Client: This site mixes oily helical surfaces with acidic and basic side chains. How does a binder cover the first without burying the charges unpaired? The target is a winged helix-turn-helix domain-containing protein from an unclassified Methylobacterium.

Target: MTYLHVAPPMSSMETRRPQATRRLRQTLSDALDEADRIEPADIAVHLGRISALAHEVRFLIFALLVRHEGSLSAKAIAALSRQRTSTVLRNLHMLIAEQLIEVEDDGKGGRFFAANRNEATKLAAFFAGRSDEGCGPTVPCHPDHSGPRAP

Starting 85-residue minibinder: MDDDDDEEYERLLRLLIFAQQFLRQAYRQFLPGFRYLLSPPPPPLDDYDYDYYSRISQMIAQLKEWFEFYAELYRELREYRRRRR

Computed backbone of the complex, before any changes:
């Protein structure tokens, strides 16, 4: 048996002495059947992508590239993210490994980076399919645009 | 078919359901922000936008730990079911 030490405390499940009924066992088994229809093709891919985005600087770089709609050099990304170019390059390589960022060459040794919008869209669809698109916002659905151009 | 194996199988199934429910709520909380990133380009970013992305990344870090837990549960449960059939 493998211990899942990263799991949250299970006190709510442990404080009730479960009387396993035939109906409860069927409900539990149905949950695994549902997971089997969804997870085998996607779980490893999306775990890698969630892991790549689970870092403050790396997520910022990804967000900047998604919103830019074009390609940027590592130097431009470093300026926008307020990071050193070496830090940006390390994080870009991790994002490229998960196919979230593409590399574009200008044919002269210049390297430019762009978000892979198809794969970002697939990741959004993965999250939406598991949330039923419900929104219970602890985080605002849309940032307030109260910057210099606001009326 | 061992009684200890049946108890462990049921325990893992309950954890799977709990993890699924937690992940569903976590996805609901950060999905609108993620979809905003995919929308048409906005005006120039300000300090509020940088702070917002920092908060989203923190939510994704929490999501990662629960998704890792869920993925391991799923893998173990698939193994149990394969053996029990």
């Amino acid at each position: 048996m493998t211990y899942l030490h990263v799991a949250p405390p299970m006190s709510s499940m442990e404080t009730r002495r479960p009387q396993a009924t035939r109906r409860l066992r069927q409900t539990l088994s149905d949950a695994l059947d549902e997971a089997d229809r969804i997870e085998p093709a996607d779980i490893a891919v999306h775990l890698g992508r969630i892991s790549a985005l689970a870092h403050e600087v790396r997520f910022l770089i990804f967000a900047l590239l998604v919103r830019h709609e074009g390609s940027l050099s590592a130097k431009a990304i470093a300026a926008l993210s307020r990071q050193r170019t070496s830090t940006v390059l390390r994080n870009l390589h991790m994002l490229i490994a998960e196919q979230l960022i593409e590399v574009e060459d200008d044919g002269k040794g210049g390297r430019f980076f762009a978000a892979n919008r198809n794969e970002a869209t697939k990741l959004a669809a993965f999250f939406a399919g598991r949330s039923d698109e419900g929104c219970g916002p602890t985080v605002p659905c849309h940032p307030d645009h109260s910057g210099p151009r606001a009326p | 078919m061992d009684d200890d194996d049946d108890e462990e199988y049921e325990r893992l199934l309950r954890l799977l359901i709990f993890a699924q429910q937690f992940l569903r709520q976590a996805y609901r909380q950060f999905l609108p922000g993620f979809r905003y990133l995919l929308s048409p380009p906005p005006p120039p970013l300000d300090d509020y936008d940088y702070d917002y992305y920092s908060r989203i990344s923190q939510m994704i870090a929490q999501l990662k730990e629960w998704f890792e837990f869920y993925a391991e549960l799923y893998r173990e449960l698939r193994e149990y079911r394969r053996r029990r059939r």

Consultant: Structures and outcomes here are all computed, so a prediction, not an assay, decides each verdict. Edits are to the binder, and the residues they touch are the target's. Each candidate is made from, and compared with, the best design so far.

Client: Would tyrosine 53 to leucine, glutamate 68 to tyrosine and phenylalanine 69 to methionine disrupt binding? Tyr53 touches Phe59 and Ala63 and hydrogen-bonds to Arg67. Glu68 touches Leu47, and Phe69 has no regular partner.

Consultant: Yes, predicted binding is badly disrupted. The binder shifts, Tyr68 keeps Leu47 and Met69 stays free. Leu53 loses Arg67, a plausible cost of removing the ring and hydroxyl.

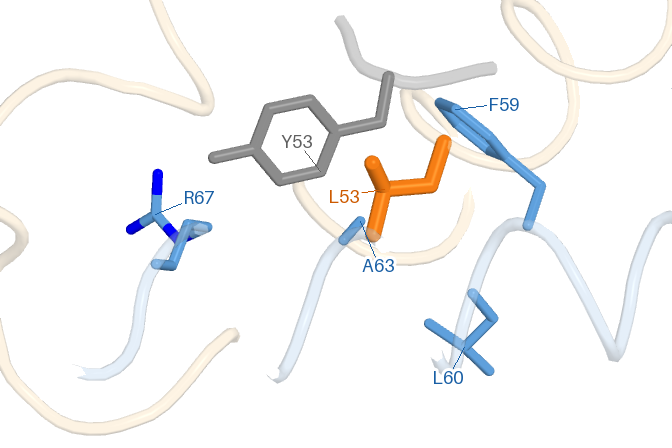
Tyrosine 53 to leucine near target Phe59, Ala63 and Arg67, with the old side chain gray, the new orange and target residues blue. These views use one predicted model apiece and draw its polar contacts as dashes; only those that persist from model to model count as bonds in the text.

Client: Does a candidate with proline 32 to methionine, serine 57 to arginine and arginine 78 to tyrosine retain less affinity? Pro32 is free, Ser57 lies against Phe59, and Arg78 forms a salt bridge with Asp36.

Consultant: Yes, it is predicted to retain far less. No reliable pose emerges, so I can only infer that arginine crowds Phe59 or that the bridge is missed.

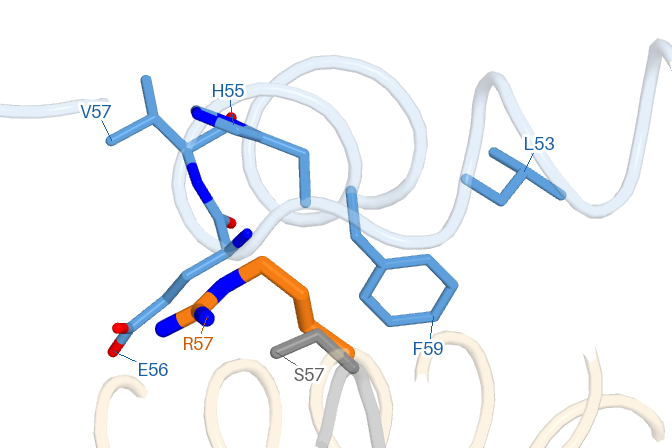
Serine 57 to arginine, overlaid on the earlier pose, near target Glu56 and Phe59.

Client: With glutamate 10 to aspartate, serine 57 to aspartate and methionine 59 to lysine, would binding suffer? Glu10 pairs with Arg25, Ser57 touches target Phe59, and binder Met59 lacks lasting contacts.

Consultant: Yes, modelled binding suffers greatly, again without a trustworthy pose. Perhaps either charge is unwelcome beside Phe59, though neither appears as a lone edit.

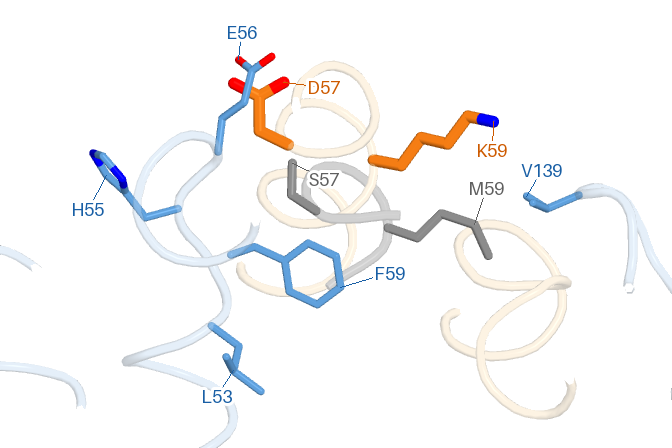
Serine 57 to aspartate and methionine 59 to lysine, overlaid on the earlier pose, near target Glu56 and Phe59.

Client: Would arginine 28 to alanine, phenylalanine 34 to leucine and phenylalanine 69 to arginine disrupt binding? Arg28 hydrogen-bonds to Ser131's backbone, Phe34 sits among Phe62, Leu123, Ala124 and Phe127, and Phe69 is free.

Consultant: Yes, severe disruption is predicted. The pose moves, Ala28 loses the hydrogen bond and Arg69 finds no partner. Leu34 misses both target rings, suggesting it underfills the hollow.

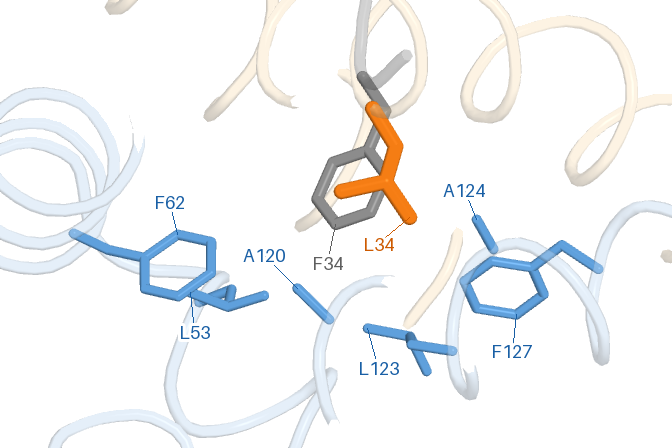
Phenylalanine 34 to leucine among target Phe62, Leu123, Ala124 and Phe127.

Client: Do glutamine 29 to arginine, lysine 64 to histidine and tyrosine 74 to phenylalanine leave less affinity? Gln29 is free, and Lys64 touches Ile50, Ser51 and Ala54. Tyr74 meets Leu32, Ala35, Glu39 and Ile43 and hydrogen-bonds to Asp36.

Consultant: Yes, far less is expected. In a shifted pose, Arg29 grazes the target's amino terminus and His64 keeps the same neighbours. Phe74 holds only Leu32 and Ala35, so the hydroxyl may help position that ring.

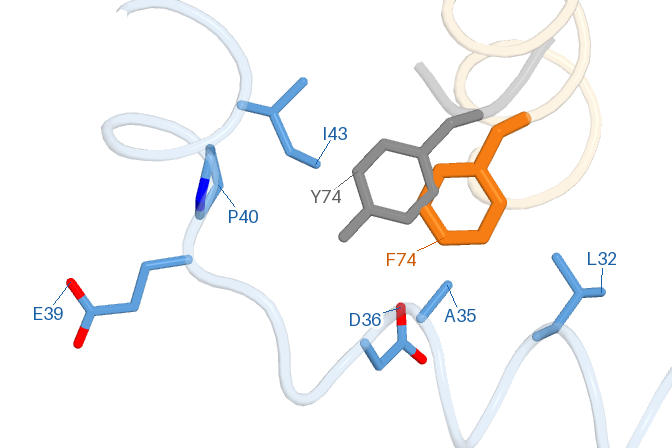
Tyrosine 74 to phenylalanine near target Leu32, Ala35, Asp36 and Ile43.

Client: With glutamate 10 to lysine, leucine 15 to isoleucine and serine 54 to alanine, would binding suffer? Glu10 pairs with Arg25, Leu15 is free, and Ser54 hydrogen-bonds to Glu56.

Consultant: Yes, predicted binding suffers. The binder moves and Ile15 reaches Met10, but both polar links vanish. Their loss, or lysine's positive charge near Arg25, could be responsible.

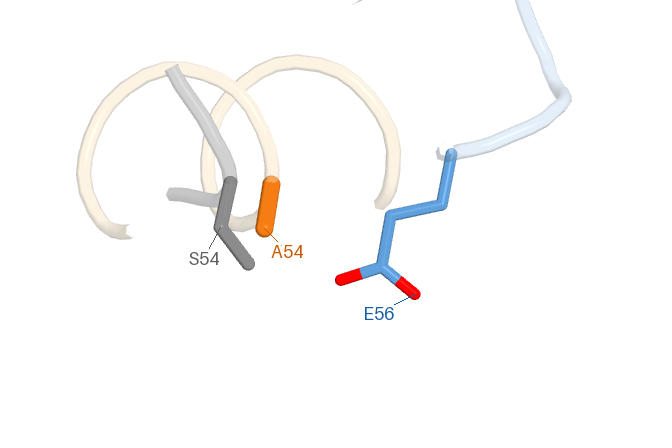
Serine 54 to alanine beside target Glu56.

Client: Would proline 44 to valine, aspartate 46 to serine and arginine 78 to lysine disrupt binding? The first two are unengaged loop residues, while Arg78 pairs with Asp36.

Consultant: Yes, computed binding falls sharply. The pose shifts, yet Lys78 keeps the bridge and both loop positions stay free. Their contacts don't explain the drop.

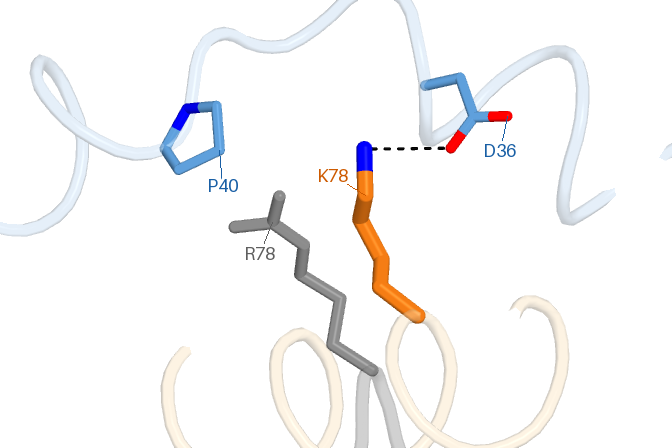
Arginine 78 to lysine near target Asp36 and Pro40.

Client: Does a candidate with leucine 31 to asparagine, alanine 61 to serine and arginine 81 to leucine retain less affinity? Leu31 touches Phe127 and Ala128, Ala61 skims Ala54, and Arg81 touches Leu32 while bridging to Asp33 and Asp36.

Consultant: Yes, it is predicted to retain less. Asn31 keeps those neighbours, Ser61 stays marginal, and Leu81 moves to Arg25 and Ser29. Lost salt bridges and an amide against nonpolar surface are both plausible costs.

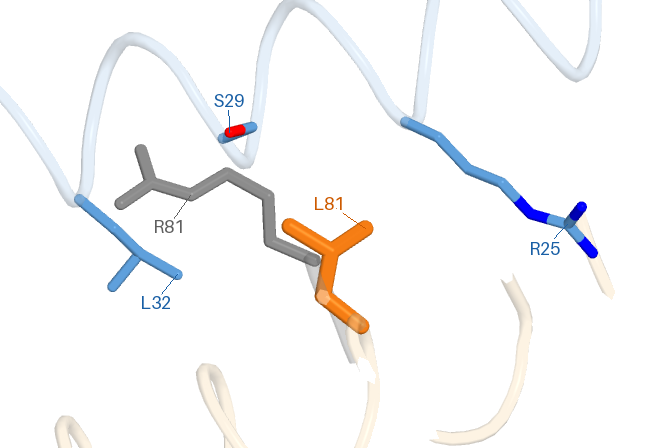
Arginine 81 to leucine near target Arg25, Ser29 and Leu32, with the old binder overlaid on the new pose.

Client: With glutamate 10 to serine, tyrosine 48 to histidine and tyrosine 50 to phenylalanine, would binding suffer? Glu10 pairs with Arg25, Tyr48 is free, and Tyr50 touches Leu60 and hydrogen-bonds to Leu80's backbone.

Consultant: No, it is expected to hold steady, though the edits aren't kept. Ser10 and His48 lack partners, while Phe50 touches Leu60 and Arg82. Both lost polar links seem dispensable.

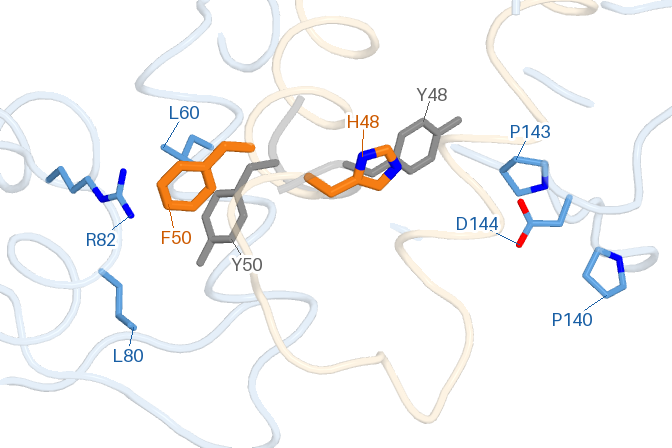
Tyrosine 50 to phenylalanine and tyrosine 48 to histidine, with target Leu60, Leu80 and Arg82.

Client: Would proline 32 to arginine, tyrosine 53 to alanine and leucine 77 to isoleucine disrupt binding? Pro32 is free, Tyr53 spans Phe59, Ala63 and Arg67, and Leu77 touches target Leu32.

Consultant: Yes, modelled binding is much weaker. The binder resettles, with Arg32 meeting Cys141 and Ile77 scarcely reaching Leu32. Ala53 keeps only Phe59, again suggesting that a smaller side chain covers too little here.

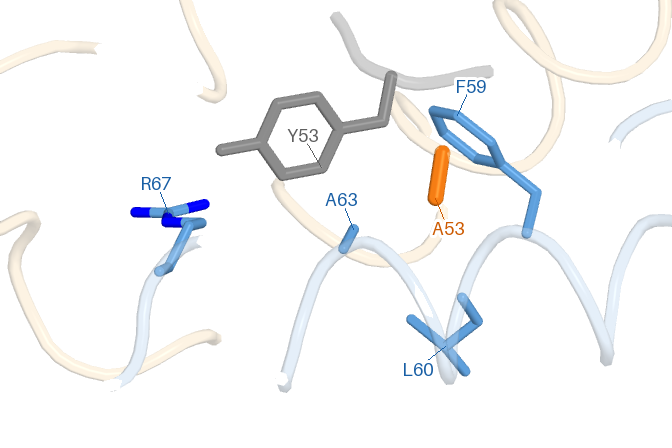
Tyrosine 53 to alanine near target Phe59, Ala63 and Arg67.

Client: Do the loop edits proline 40 to glycine, proline 42 to serine and leucine 45 to methionine leave less affinity? Pro40 is free, Pro42 rests on Arg67, and Leu45 brushes Leu64 and Arg67.

Consultant: No, this candidate is predicted to hold more, and becomes the best design so far. Gly40 grazes Arg117, Ser42 eases off Arg67, and Met45 settles against it. Binder Phe34 gains Leu53, and binder Leu38 gains Val66. A looser loop may let the helices seat better, but no single edit can be credited.

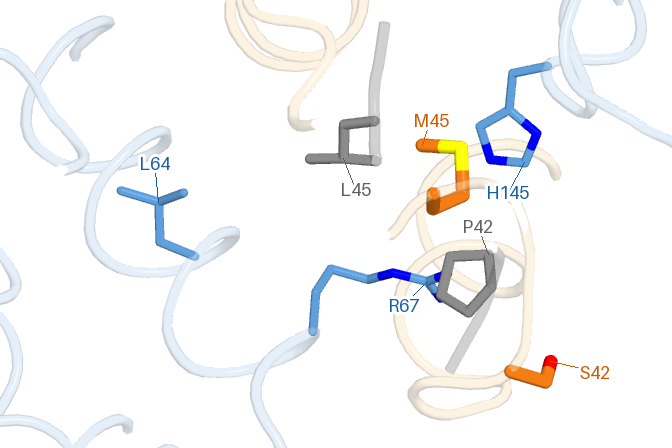
Leucine 45 to methionine and proline 42 to serine near target Leu64 and Arg67.

Client: If phenylalanine 34 to lysine, tyrosine 52 to leucine and isoleucine 60 to tyrosine were added, would binding suffer? Phe34 now touches Leu53, Phe59, Phe62, Ala120, Leu123 and Ala124. Tyr52 is free, and Ile60 meets Ile50, Leu53, Ala54 and Phe59.

Consultant: Yes, predicted binding suffers heavily, with no dependable pose. Lysine probably buries a charge, and tyrosine may overfill isoleucine's space.

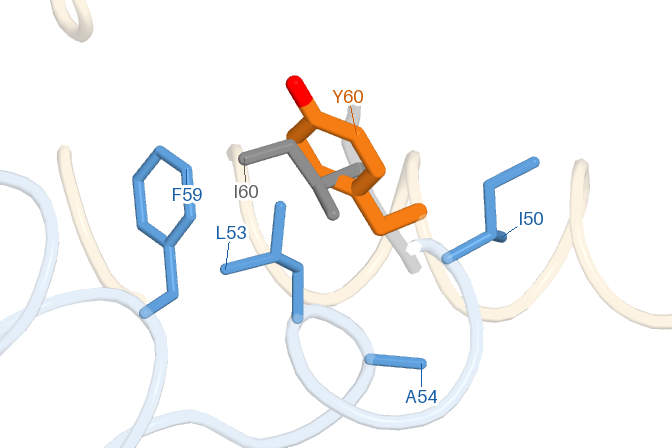
Isoleucine 60 to tyrosine among target Ile50, Leu53, Ala54 and Phe59.

Client: Would arginine 28 to leucine, arginine 35 to phenylalanine and arginine 84 to valine disrupt binding? Arg28 now touches Cys135, Arg35 skims Ala128, and Arg84 is free.

Consultant: Yes, computed binding weakens. None of the replacements makes lasting contact, and binder Gln20 loses packing against Ala31. The added oily surface may simply face water.

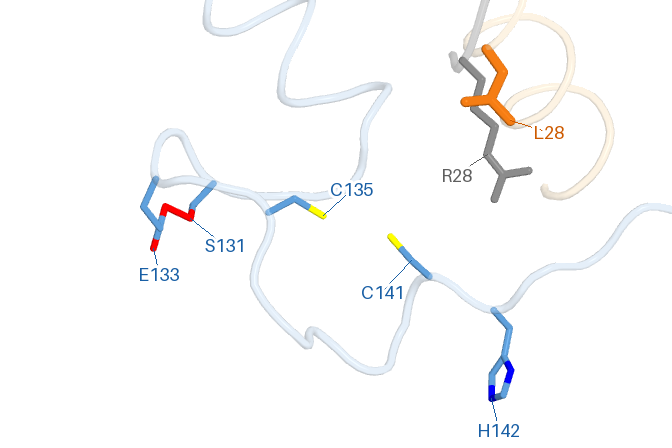
Arginine 28 to leucine near target Ser131, Glu133 and Cys135.

Client: Does a candidate with aspartate 3 to glutamate, phenylalanine 34 to leucine and tyrosine 50 to phenylalanine retain less affinity? Asp3 is free, Phe34 fills its hollow, and Tyr50 contacts Leu60, Arg82 and Leu80's backbone.

Consultant: Yes, far less is predicted. In a shifted pose, Glu3 stays free, Phe50 touches Leu60, Ser81 and Arg82, and Leu34 keeps only Ala124. Since an earlier candidate tolerates Phe50, the missing ring at 34 is the likeliest cause.

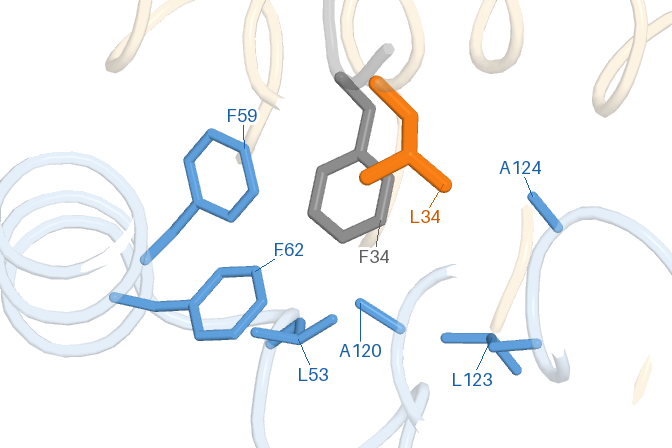
Phenylalanine 34 to leucine among target Leu53, Phe59, Phe62 and Ala124.

Client: With arginine 14 to asparagine, serine 42 to arginine and serine 54 to lysine, would binding suffer? Arg14 touches Leu24, Ser42 brushes Arg67, and Ser54 hydrogen-bonds to Glu56.

Consultant: Yes, it is expected to suffer. The binder moves, Asn14 loses contact and Arg42 approaches target Arg117, probably causing repulsion. Lys54 touches Glu56, but no salt bridge replaces the hydrogen bond.

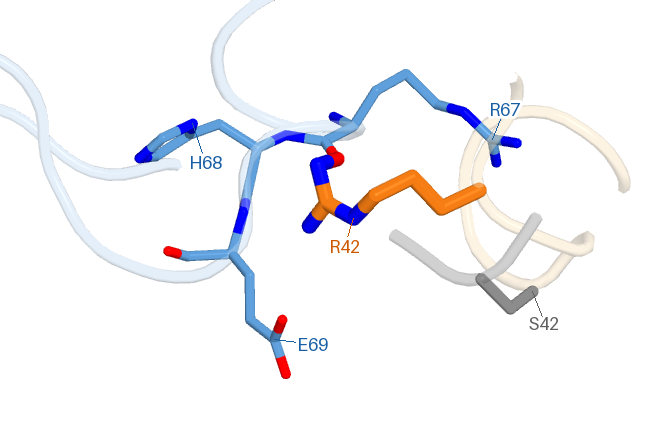
Serine 42 to arginine near target Arg67, His68 and Glu69, with the old binder overlaid on the new pose.

Client: Would tyrosine 27 to glutamate, arginine 28 to glutamate and tyrosine 50 to phenylalanine disrupt binding? Tyr27 lies against Phe127 and Arg130, Arg28 touches Cys135, and Tyr50 contacts Leu60, Arg82 and Leu80's backbone.

Consultant: No, they enhance predicted binding, and all are kept. Glu28 grazes Ser131 and Phe50 retains Leu60. Glu27 keeps both neighbours and forms a salt bridge with Arg130, which also gains contact with binder Leu23 and a hydrogen bond with binder Tyr70. Pairing that charge probably helps, though its effect isn't isolated.

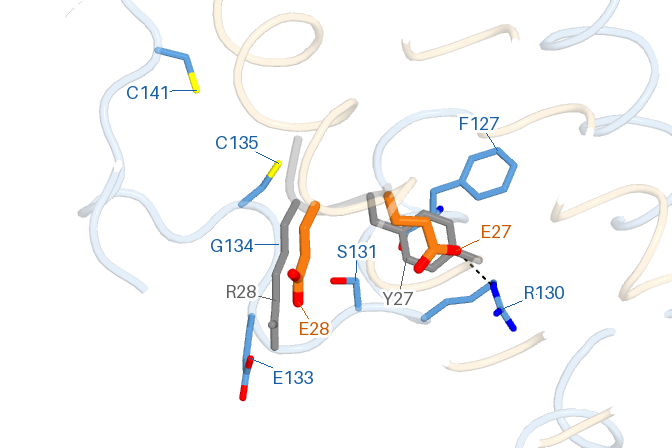
Tyrosine 27 to glutamate and arginine 28 to glutamate near target Phe127, Arg130 and Ser131.

Client: Which design is best overall?

Consultant: That one, carrying Glu27, Glu28, Gly40, Ser42, Met45 and Phe50. It is predicted to bind far better than the start: MDDDDDEEYERLLRLLIFAQQFLRQAEEQFLPGFRYLLSGPSPPMDDYDFDYYSRISQMIAQLKEWFEFYAELYRELREYRRRRR

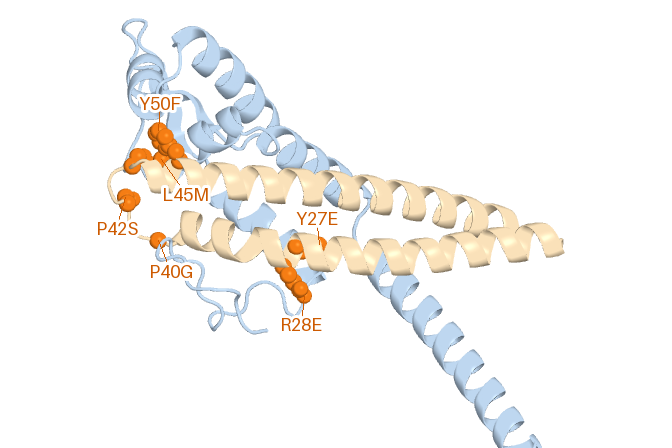
The final complex, with the target pale blue, the binder pale orange and side chains differing from the start as orange spheres.

Client: So what does this target want?

Consultant: The predictions favor a nonpolar core on the binder: an aromatic ring at 34, Tyr53 and Ile60 against target Phe59, and Leu31 and Phe67 against target Phe127. Around it they favor an acid at binder 27 for Arg130, Ser54 for Glu56, a small neutral residue at 57, and Tyr74 and Arg81 for Asp36. A loop with fewer prolines seems helpful, and the ring at 50 appears to need no hydroxyl.

Because edits come in groups, these preferences are inferences. They argue against shrinking binder 34 or 53, charging 34 or 57, enlarging 60, or bringing positive charge near target Arg117.